User: The target is a response regulator transcription factor from Oxalobacteraceae.

Target sequence: MKKIRVLITDDHELFRRALRYLLEADPAIDVIGEASSGQEACDMAKERLAQVVCVDWRMAKMDGIETIQRLITVMPQIKIIALSAGFEHGTEAKMLAAGADIYINKEDVSGKLLPAIHAFFPRRKLVDGVAPHSGVADI

Starting nanobody, numbered sequentially along the chain: QVQLQESGGGLVQAGGSLRLSCAASGNIKEVNLFGWYRQAPGKEREFVAGILADITFYADSVKGRFTISRDNAKNTVYLQMNSLKPEDTAVYYCAAFDLRRNKSYWGQGTQVTVSS

In silico complex, binder last:
């Protein structure tokens, strides 16, 4: 059983706890840590071999753009979900340009977060390109 | 802005119950994330319970004993505390997080004292 290793990064504890609860409701996900700064996120991602990092745009000591760029430098294969508050104009484009794989408004995490994580690791993408047996589906 | 005011604290014997209230006012229409924290003397403030829309979550130390809820018509968040222990003695703070503005708000706190 191979779980997706997810790191949460946000400097607001109440929101981080809400994210952890949402993620831990999914048995395919392992929340491997919580970081309250960009530097802590980079250290944990490397130490704990994160596969996905949720990165808050406006962290107090290191902004989300710098955090994204450093994560990619440290772990080039990492998947990055950029999180932002809804009133920050132009933030989506900047975070995607910095290397985030997807952008989600914090208001939308309850509906969009889990689907986004699973989209990075699709089960249907089988090795060798062999599709499921179609004859079974027709009967 | 958002203002939060707690009430319902007091002195209660171990095993007893208490309900805290947090009245929210100001620009609160779309504030959907609320929580309770507590701080015992000489300790750091710690998370107790939270509610995001209709989803509730709890610190391990209070699971099964405390229940967070909200009444949207009254703009009030509650903490029902059952099976109280002396270790629950603390000042309890209401918190809100405005997801749209990325901003936290805090109440002034209400004292809960649990005697044996």
């Amino acid at each position: 059983m191979k779980k997706i290793r997810v790191l949460i990064t946000d400097d607001h504890e109440l929101f981080r706890r809400a994210l952890r609860y949402l993620l831990e409701a999914d048995p395919a996900i392992d929340v491997i840590g919580e970081a309250s700064s960009g530097q802590e996120a980079c250290d944990m991602a490397k130490e704990r071999l994160a596969q996905v990092v949720c990165v808050d745009w406006r962290m107090a000591k290191m902004d989300g753009i710098e955090t994204i760029q450093r994560l990619i430098t440290v772990m080039p294969q990492i998947k990055i979900i950029a999180l932002s508050a809804g009133f920050e104009h132009g933030t989506e484009a900047k975070m995607l340009a910095a290397g985030a794989d997807i952008y989600i408004n914090k208001e939308d995490v309850s509906g969009k977060l889990l689907p986004a994580i699973h989209a990075f690791f699709p089960r249907r993408k089988l090795v060798d390109g062999v599709a499921p047996h179609s004859g079974v589906a027709d009967i | 802005q958002v203002q939060l005011q707690e009430s319902g604290g007091g002195l209660v014997q171990a095993g007893g119950s208490l309900r805290l209230s947090c009245a929210a006012s100001g620009n609160i229409k779309e504030v959907n994330l609320f929580g309770w924290y507590r701080q015992a003397p000489g300790k750091e403030r710690e998370f107790v319970a939270g509610i995001l829309a209709d989803i509730t979550f709890y610190a391990d130390s209070v699971k099964g004993r405390f229940t967070i809820s909200r009444d949207n018509a009254k703009n009030t968040v509650y903490l029902q505390m059952n099976s109280l222990k002396p270790e629950d003695t603390a000042v309890y703070y209401c918190a809100a997080f405005d997801l749209r503005r990325n901003k936290s708000y805090w109440g002034q706190g209400t004292q809960v004292t649990v005697s044996s």

Expert: The structures and binding effects described here may be plausible, but they are predictions, not measurements.

User: The first step makes Gly35Met, Phe57Ile and Phe97His in the binder. Gly35 grazes target Leu14, Phe57 lies against target Leu14, Arg17, Ala18 and Tyr21, and Phe97 meets target His12 and Phe15. What happens?

Expert: In silico, the variant greatly underperforms the starting design, which remains our reference, the best design so far. No reliable binding pose emerges. Crowding at 35 or the loss of either phenyl ring could be responsible, but the effects cannot be separated.

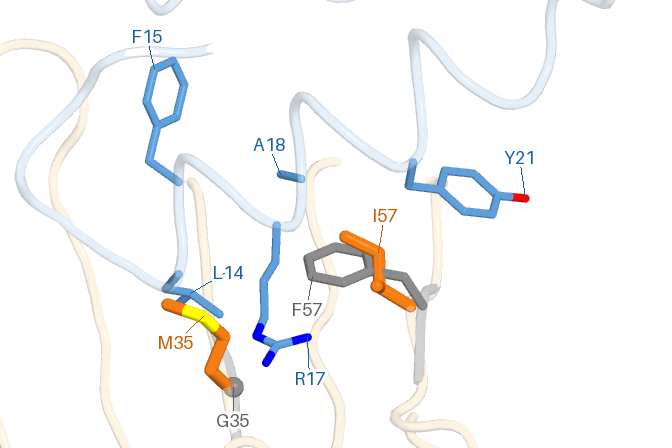
Phe57Ile and Gly35Met overlaid on the earlier pose near target Leu14, Arg17 and Tyr21, with old side chains gray, new ones orange and target residues blue. Only one of the repeated predictions is pictured each time, with dashes for its possible hydrogen bonds; the text follows the consensus of the predictions, so the two can differ.

User: What about Asn102Ser? This CDR3 asparagine touches target Ala85 and hydrogen-bonds to target Lys106.

Expert: It runs level with the reference in silico and is not kept. Serine retains the Lys106 bond and trades the Ala85 contact for a backbone hydrogen bond with target His12, while binder Tyr37 loses its bond to the backbone of target Leu14. The gains and losses may cancel.

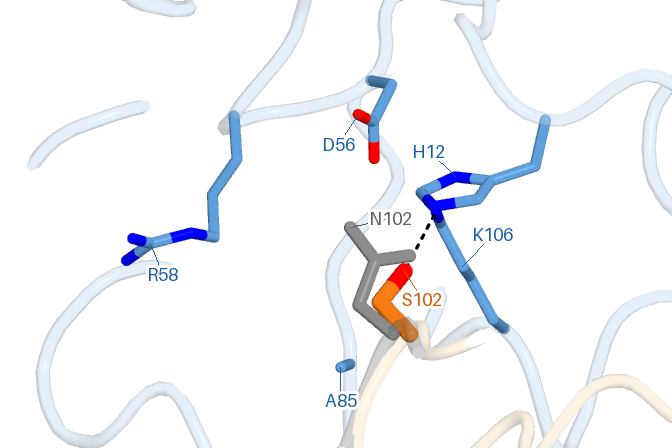
Asn102Ser with target His12, Ala85 and Lys106.

User: Next come Leu33Phe, Gly50Gln, Leu52Tyr and Leu99Phe. On the target, Leu33 contacts Leu14, Phe15 and Ala18, Gly50 brushes Leu14, Leu52 skims Ala18 and Leu22, and Leu99 rests on Phe15, Lys106 and Glu107.

Expert: This set underperforms by a wide margin in silico and is dropped. The binder cannot be placed with confidence. Every replacement is larger, so overcrowding is plausible, though no single mutation can be blamed.

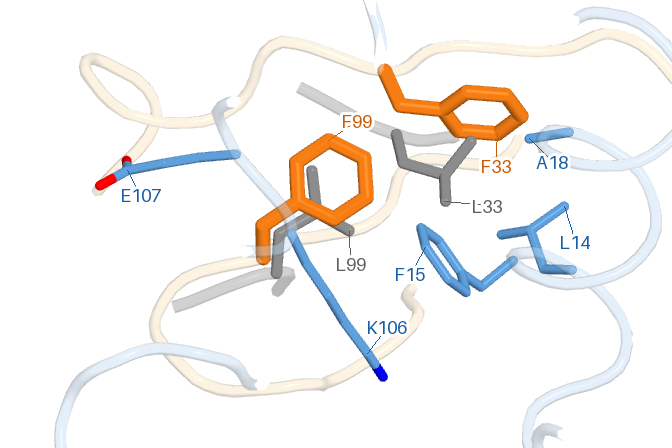
Leu99Phe and Leu33Phe with target Leu14, Phe15, Ala18, Lys106 and Glu107.

User: How does Phe57Glu fare? It removes the CDR2 ring that covers target Leu14, Arg17, Ala18 and Tyr21.

Expert: It underperforms in silico, so Phe57 stays. Glutamate forms a salt bridge with Arg17 and still meets Tyr21, which gains a backbone hydrogen bond with binder Thr56. However, position 57 no longer covers Leu14 or Ala18, and binder Phe47 also loses Leu14. The new polar bonds apparently cannot replace that hydrophobic cover.

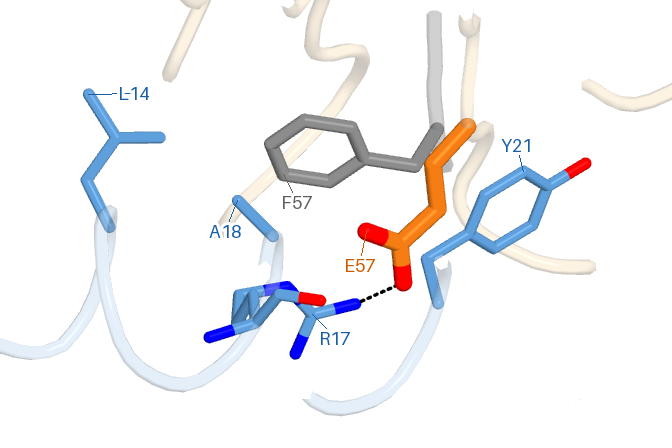
Phe57Glu with target Leu14, Arg17, Ala18 and Tyr21.

User: And Leu33Pro, Leu99Tyr and Ser104Ala? Leu33 sits against target Leu14, Phe15 and Ala18, Leu99 against target Phe15, Lys106 and Glu107, and Ser104 just reaches target His12.

Expert: The trio underperforms the reference in silico and is set aside. Tyrosine keeps the partners of Leu99, but proline only grazes those of Leu33, and Ala104 makes no lasting contact. Binder Arg100 and Arg101 also lose packing against target Glu107 and Phe87, respectively. Thinner nonpolar contact at 33 is one possible cause.

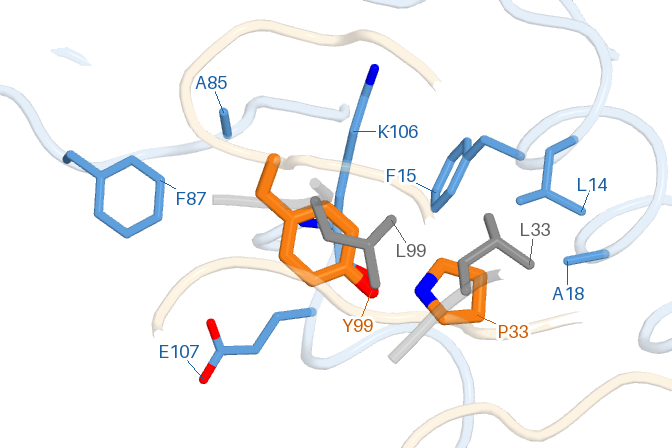
Leu99Tyr and Leu33Pro with target Leu14, Phe15, Ala18, Lys106 and Glu107.

User: The next step combines Phe34Tyr, Phe97Leu and Asn102Ser. Phe34 brushes target Leu14, Phe97 contacts target His12 and Phe15, and Asn102 engages target Ala85 and Lys106.

Expert: This variant outperforms in silico and becomes the reference, with all three mutations kept. Tyr34 still only brushes Leu14, Leu97 holds His12, and Ser102 lightly touches target His12 and Arg58. Binder Arg100 gains target Ala85, while binder Leu99 and Arg100 stop packing against target Glu107. These contacts do not readily explain the gain.

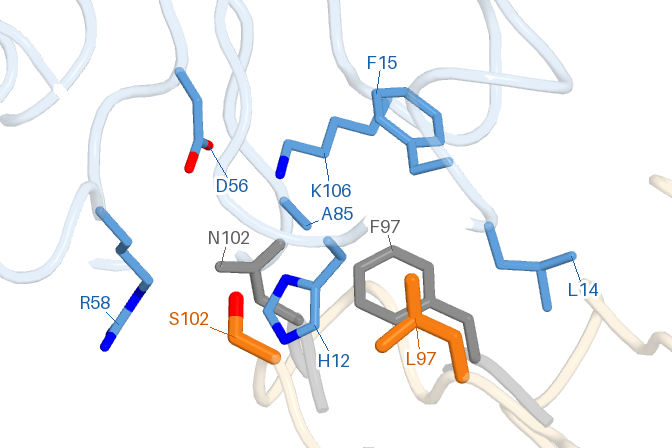
Asn102Ser and Phe97Leu with target His12, Phe15, Arg58 and Lys106.

User: What of Leu33Arg, Ile55Tyr, Thr56Val and Leu97Tyr? On the target, Leu33 meets Leu14 and Phe15, Ile55 meets Tyr21, Leu22 and Ser110, Thr56 grazes Tyr21, and Leu97 rests on His12.

Expert: Together they underperform severely in silico, and none is kept. There is no dependable pose to inspect. Placing a charged arginine against nonpolar Leu14 and Phe15 could be costly, as could the bulk of the tyrosines.

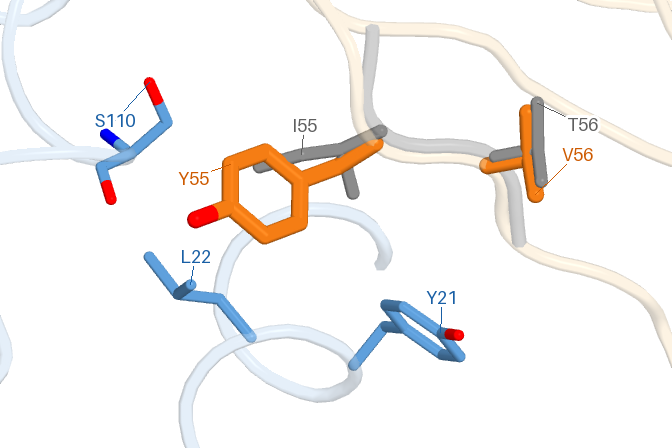
Ile55Tyr and Thr56Val overlaid on the earlier pose near target Tyr21, Leu22 and Ser110.

User: Suppose the only mutation is Leu97Met, where leucine lies against target His12.

Expert: Methionine underperforms leucine in silico, so Leu97 remains. It still contacts His12. Binder Arg100 leaves target Ala85 for a salt bridge with target Glu107, and binder Arg101 gains target Phe87. Added contacts thus need not mean a better design; leucine's branched, less flexible side chain may simply fit better.

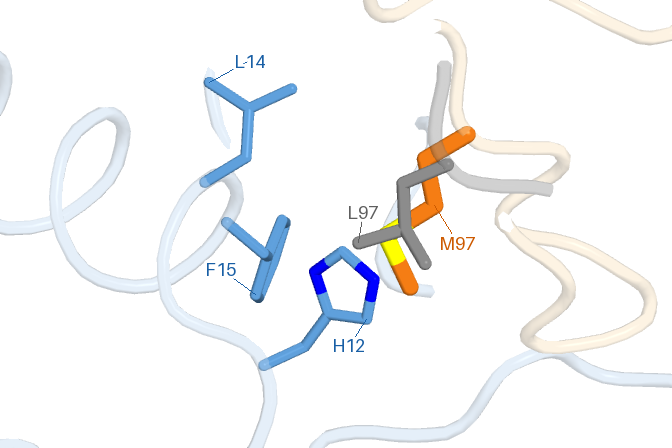
Leu97Met with target His12, Leu14 and Phe15.

User: How about Leu33Ile, Tyr34Leu and Gly35Met, all in CDR1? Leu33 contacts target Leu14 and Phe15, while the other two only skim Leu14.

Expert: In silico this underperforms heavily, leaving the reference unchanged. The binder shifts: Ile33 moves to target Ala18, Leu34 loses contact, and Met35 presses on Leu14. Binder Phe47 and Phe57 lose Leu14, and binder Tyr37 loses its hydrogen bond to target Glu13. Methionine may fill space that glycine leaves for Leu14, which would also fit the first step, though neither step isolates it.

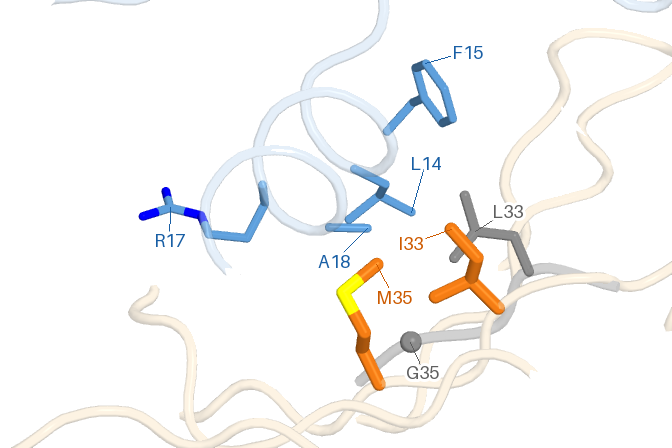
Leu33Ile and Gly35Met with target Leu14, Phe15 and Ala18.

User: What does Leu99Phe do alone? Leu99 currently touches target Phe15 and Lys106.

Expert: It outperforms the reference in silico and is carried forward. Phenylalanine keeps both partners and adds target Glu107, although binder Arg100 loses target Ala85. The broader ring probably covers Phe15 and the nonpolar stems of Lys106 and Glu107 more fully. Its earlier appearance in a poor combination concealed a useful mutation.

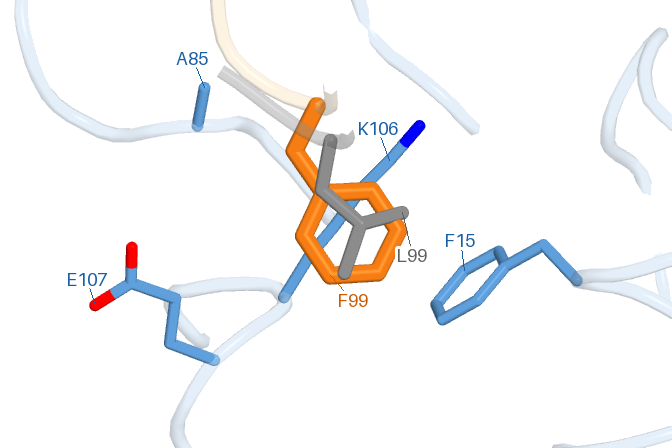
Leu99Phe with target Phe15, Ala85, Lys106 and Glu107.

User: Now take Leu52Trp, Ile55Tyr, Thr56Glu and Phe99Trp. On the target, Leu52 grazes Ala18 and Val109, Ile55 contacts Tyr21 and Leu22, Thr56 brushes Tyr21, and Phe99 covers Phe15, Lys106 and Glu107.

Expert: The combination underperforms in silico and is not adopted. Trp52 settles against Ala18 and Val109, and Tyr55 adds a hydrogen bond to the Leu22 backbone. However, Glu56 has no stable partner, Trp99 loses Glu107, and binder Ser102 loses a backbone hydrogen bond with target His12. The CDR3 losses may outweigh the CDR2 gains.

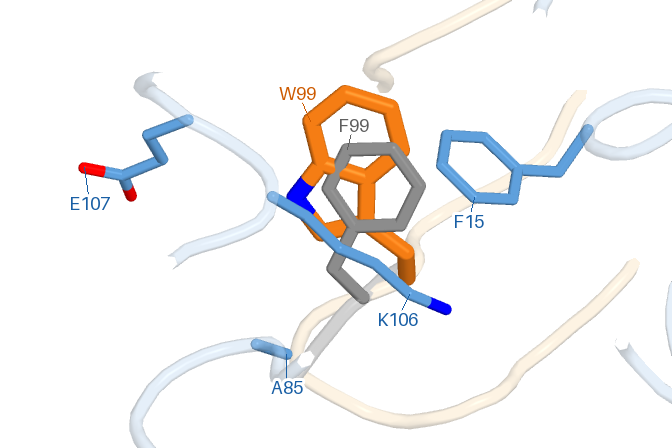
Phe99Trp with target Phe15, Ala85, Lys106 and Glu107.

User: What follows from Asn32Ala, Leu33Met, Leu52Pro and Ser102Ala? Asn32 just reaches target Glu107, Leu33 meets target Leu14 and Phe15, Leu52 skims target Ala18 and Val109, and Ser102 has that backbone bond with His12.

Expert: The design underperforms sharply in silico and is discarded. No convincing pose is found, so any explanation is tentative. Proline could distort CDR2, or methionine could fit poorly at 33.

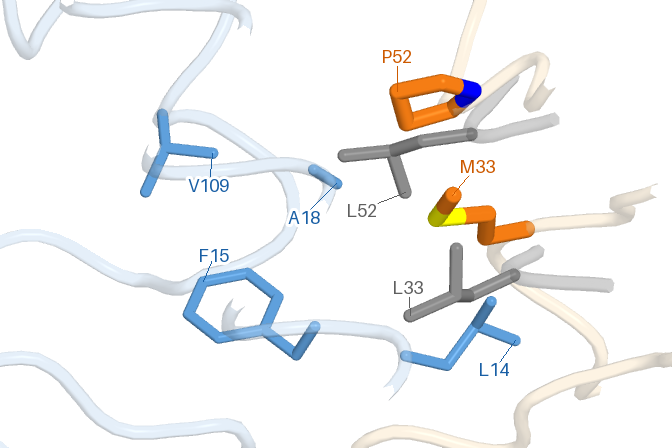
Leu33Met and Leu52Pro with target Leu14, Phe15, Ala18 and Val109.

User: And the charge reversal Lys103Glu, at a residue that only grazes target His12?

Expert: The two designs perform about equally in silico, and Lys103 stays. Glutamate makes the same faint contact, suggesting that charge matters little at this peripheral position.

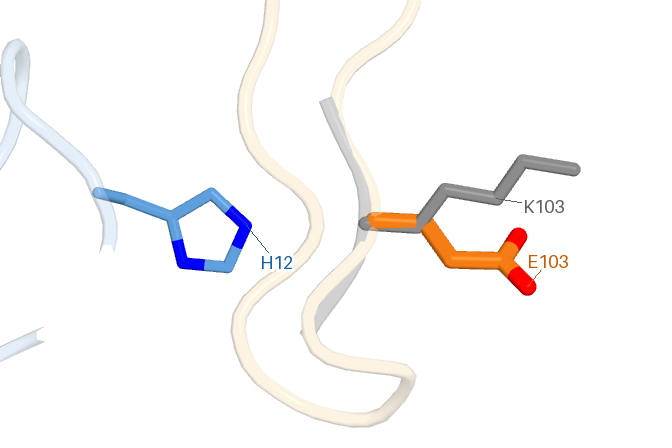
Lys103Glu with target His12.

User: Another step makes Leu33Ile, Leu52Phe, Asp98Ser and Arg100Glu. Leu33 contacts target Leu14 and Phe15, Leu52 brushes target Ala18 and Val109, Asp98 has no consistent partner, and Arg100 rests on target Phe87.

Expert: In silico, this set outperforms the reference and replaces it. Ile33 and Glu100 keep their predecessors' contacts, and Ser98 stays unengaged. Phe52 now lies against Phe15 and Val109, while binder Leu97 gains target Leu14 and binder Phe99 gains target Ala85. Fuller hydrophobic packing is a likely reason, but no mutation can take the credit alone.

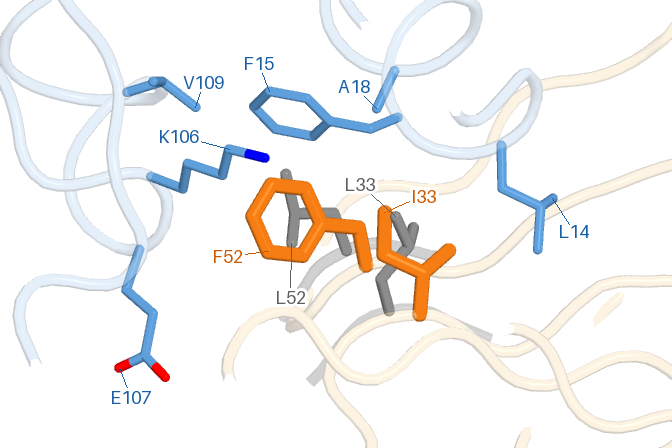
Leu33Ile and Leu52Phe with target Leu14, Phe15, Ala18 and Val109.

User: How do Phe57Leu, Phe99Met, Ser102Glu and Lys103Ser fare? On the target, Phe57 covers Arg17, Ala18 and Tyr21, Phe99 covers Phe15, Ala85, Lys106 and Glu107, and His12 is hydrogen-bonded by Ser102 and grazed by Lys103.

Expert: They underperform by a large margin in silico, so the reference holds. Leu57 and Ser103 keep the same partners, but Met99 loses Ala85 and Glu107. Glu102 still touches His12 but exchanges the hydrogen bonds for a salt bridge with target Arg58. That bridge seemingly cannot offset the lost rings and bonds.

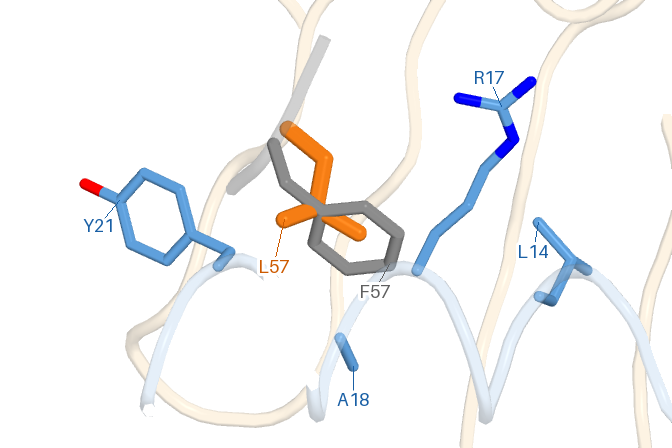
Phe57Leu with target Arg17, Ala18 and Tyr21.

User: What about Ile33Phe, where isoleucine sits against target Leu14 and Phe15?

Expert: This single mutation greatly underperforms in silico and is rejected. The binder has no trustworthy pose. The site probably lacks room for a ring, which may also help explain the earlier set containing Leu33Phe.

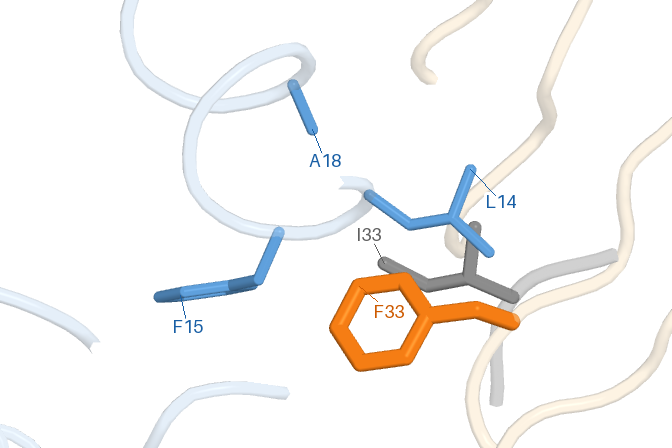
Ile33Phe with target Leu14, Phe15 and Ala18.

User: Which design is best overall, and what does this target want from a binder?

Expert: The best carries Leu33Ile, Phe34Tyr, Leu52Phe, Phe97Leu, Asp98Ser, Leu99Phe, Arg100Glu and Asn102Ser. It far outperforms the start in silico, with a confidently predicted interface.

Its sequence is: QVQLQESGGGLVQAGGSLRLSCAASGNIKEVNIYGWYRQAPGKEREFVAGIFADITFYADSVKGRFTISRDNAKNTVYLQMNSLKPEDTAVYYCAALSFERSKSYWGQGTQVTVSS

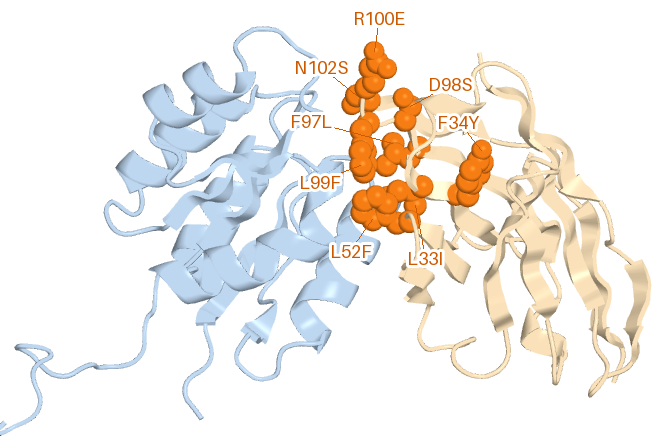
The whole final complex, with the target pale blue, the binder pale orange and side chains that differ from the start as orange spheres.

The predictions favor a fitted hydrophobic surface around target Leu14 and Phe15. On the binder, that means branched aliphatic side chains at 33 and 97 and phenylalanines at 47, 52 and 99, with Phe99 the only gain shown in isolation. Binder Ile55 and Phe57 extend this cover along the helix to target Tyr21. Neutral polar binder residues supply the hydrogen bonds: Asn32 to target Glu107, Tyr37 to target Glu13 and Ser102 to target His12.

Single mutations argue against phenylalanine at binder position 33, glutamate at 57 and methionine at 97. Combined mutations suggest, less firmly, keeping Gly35 small and leaving Phe99 and Ser102 in place. Above all, the predictions favor preserving close nonpolar packing over trading it for a new salt bridge.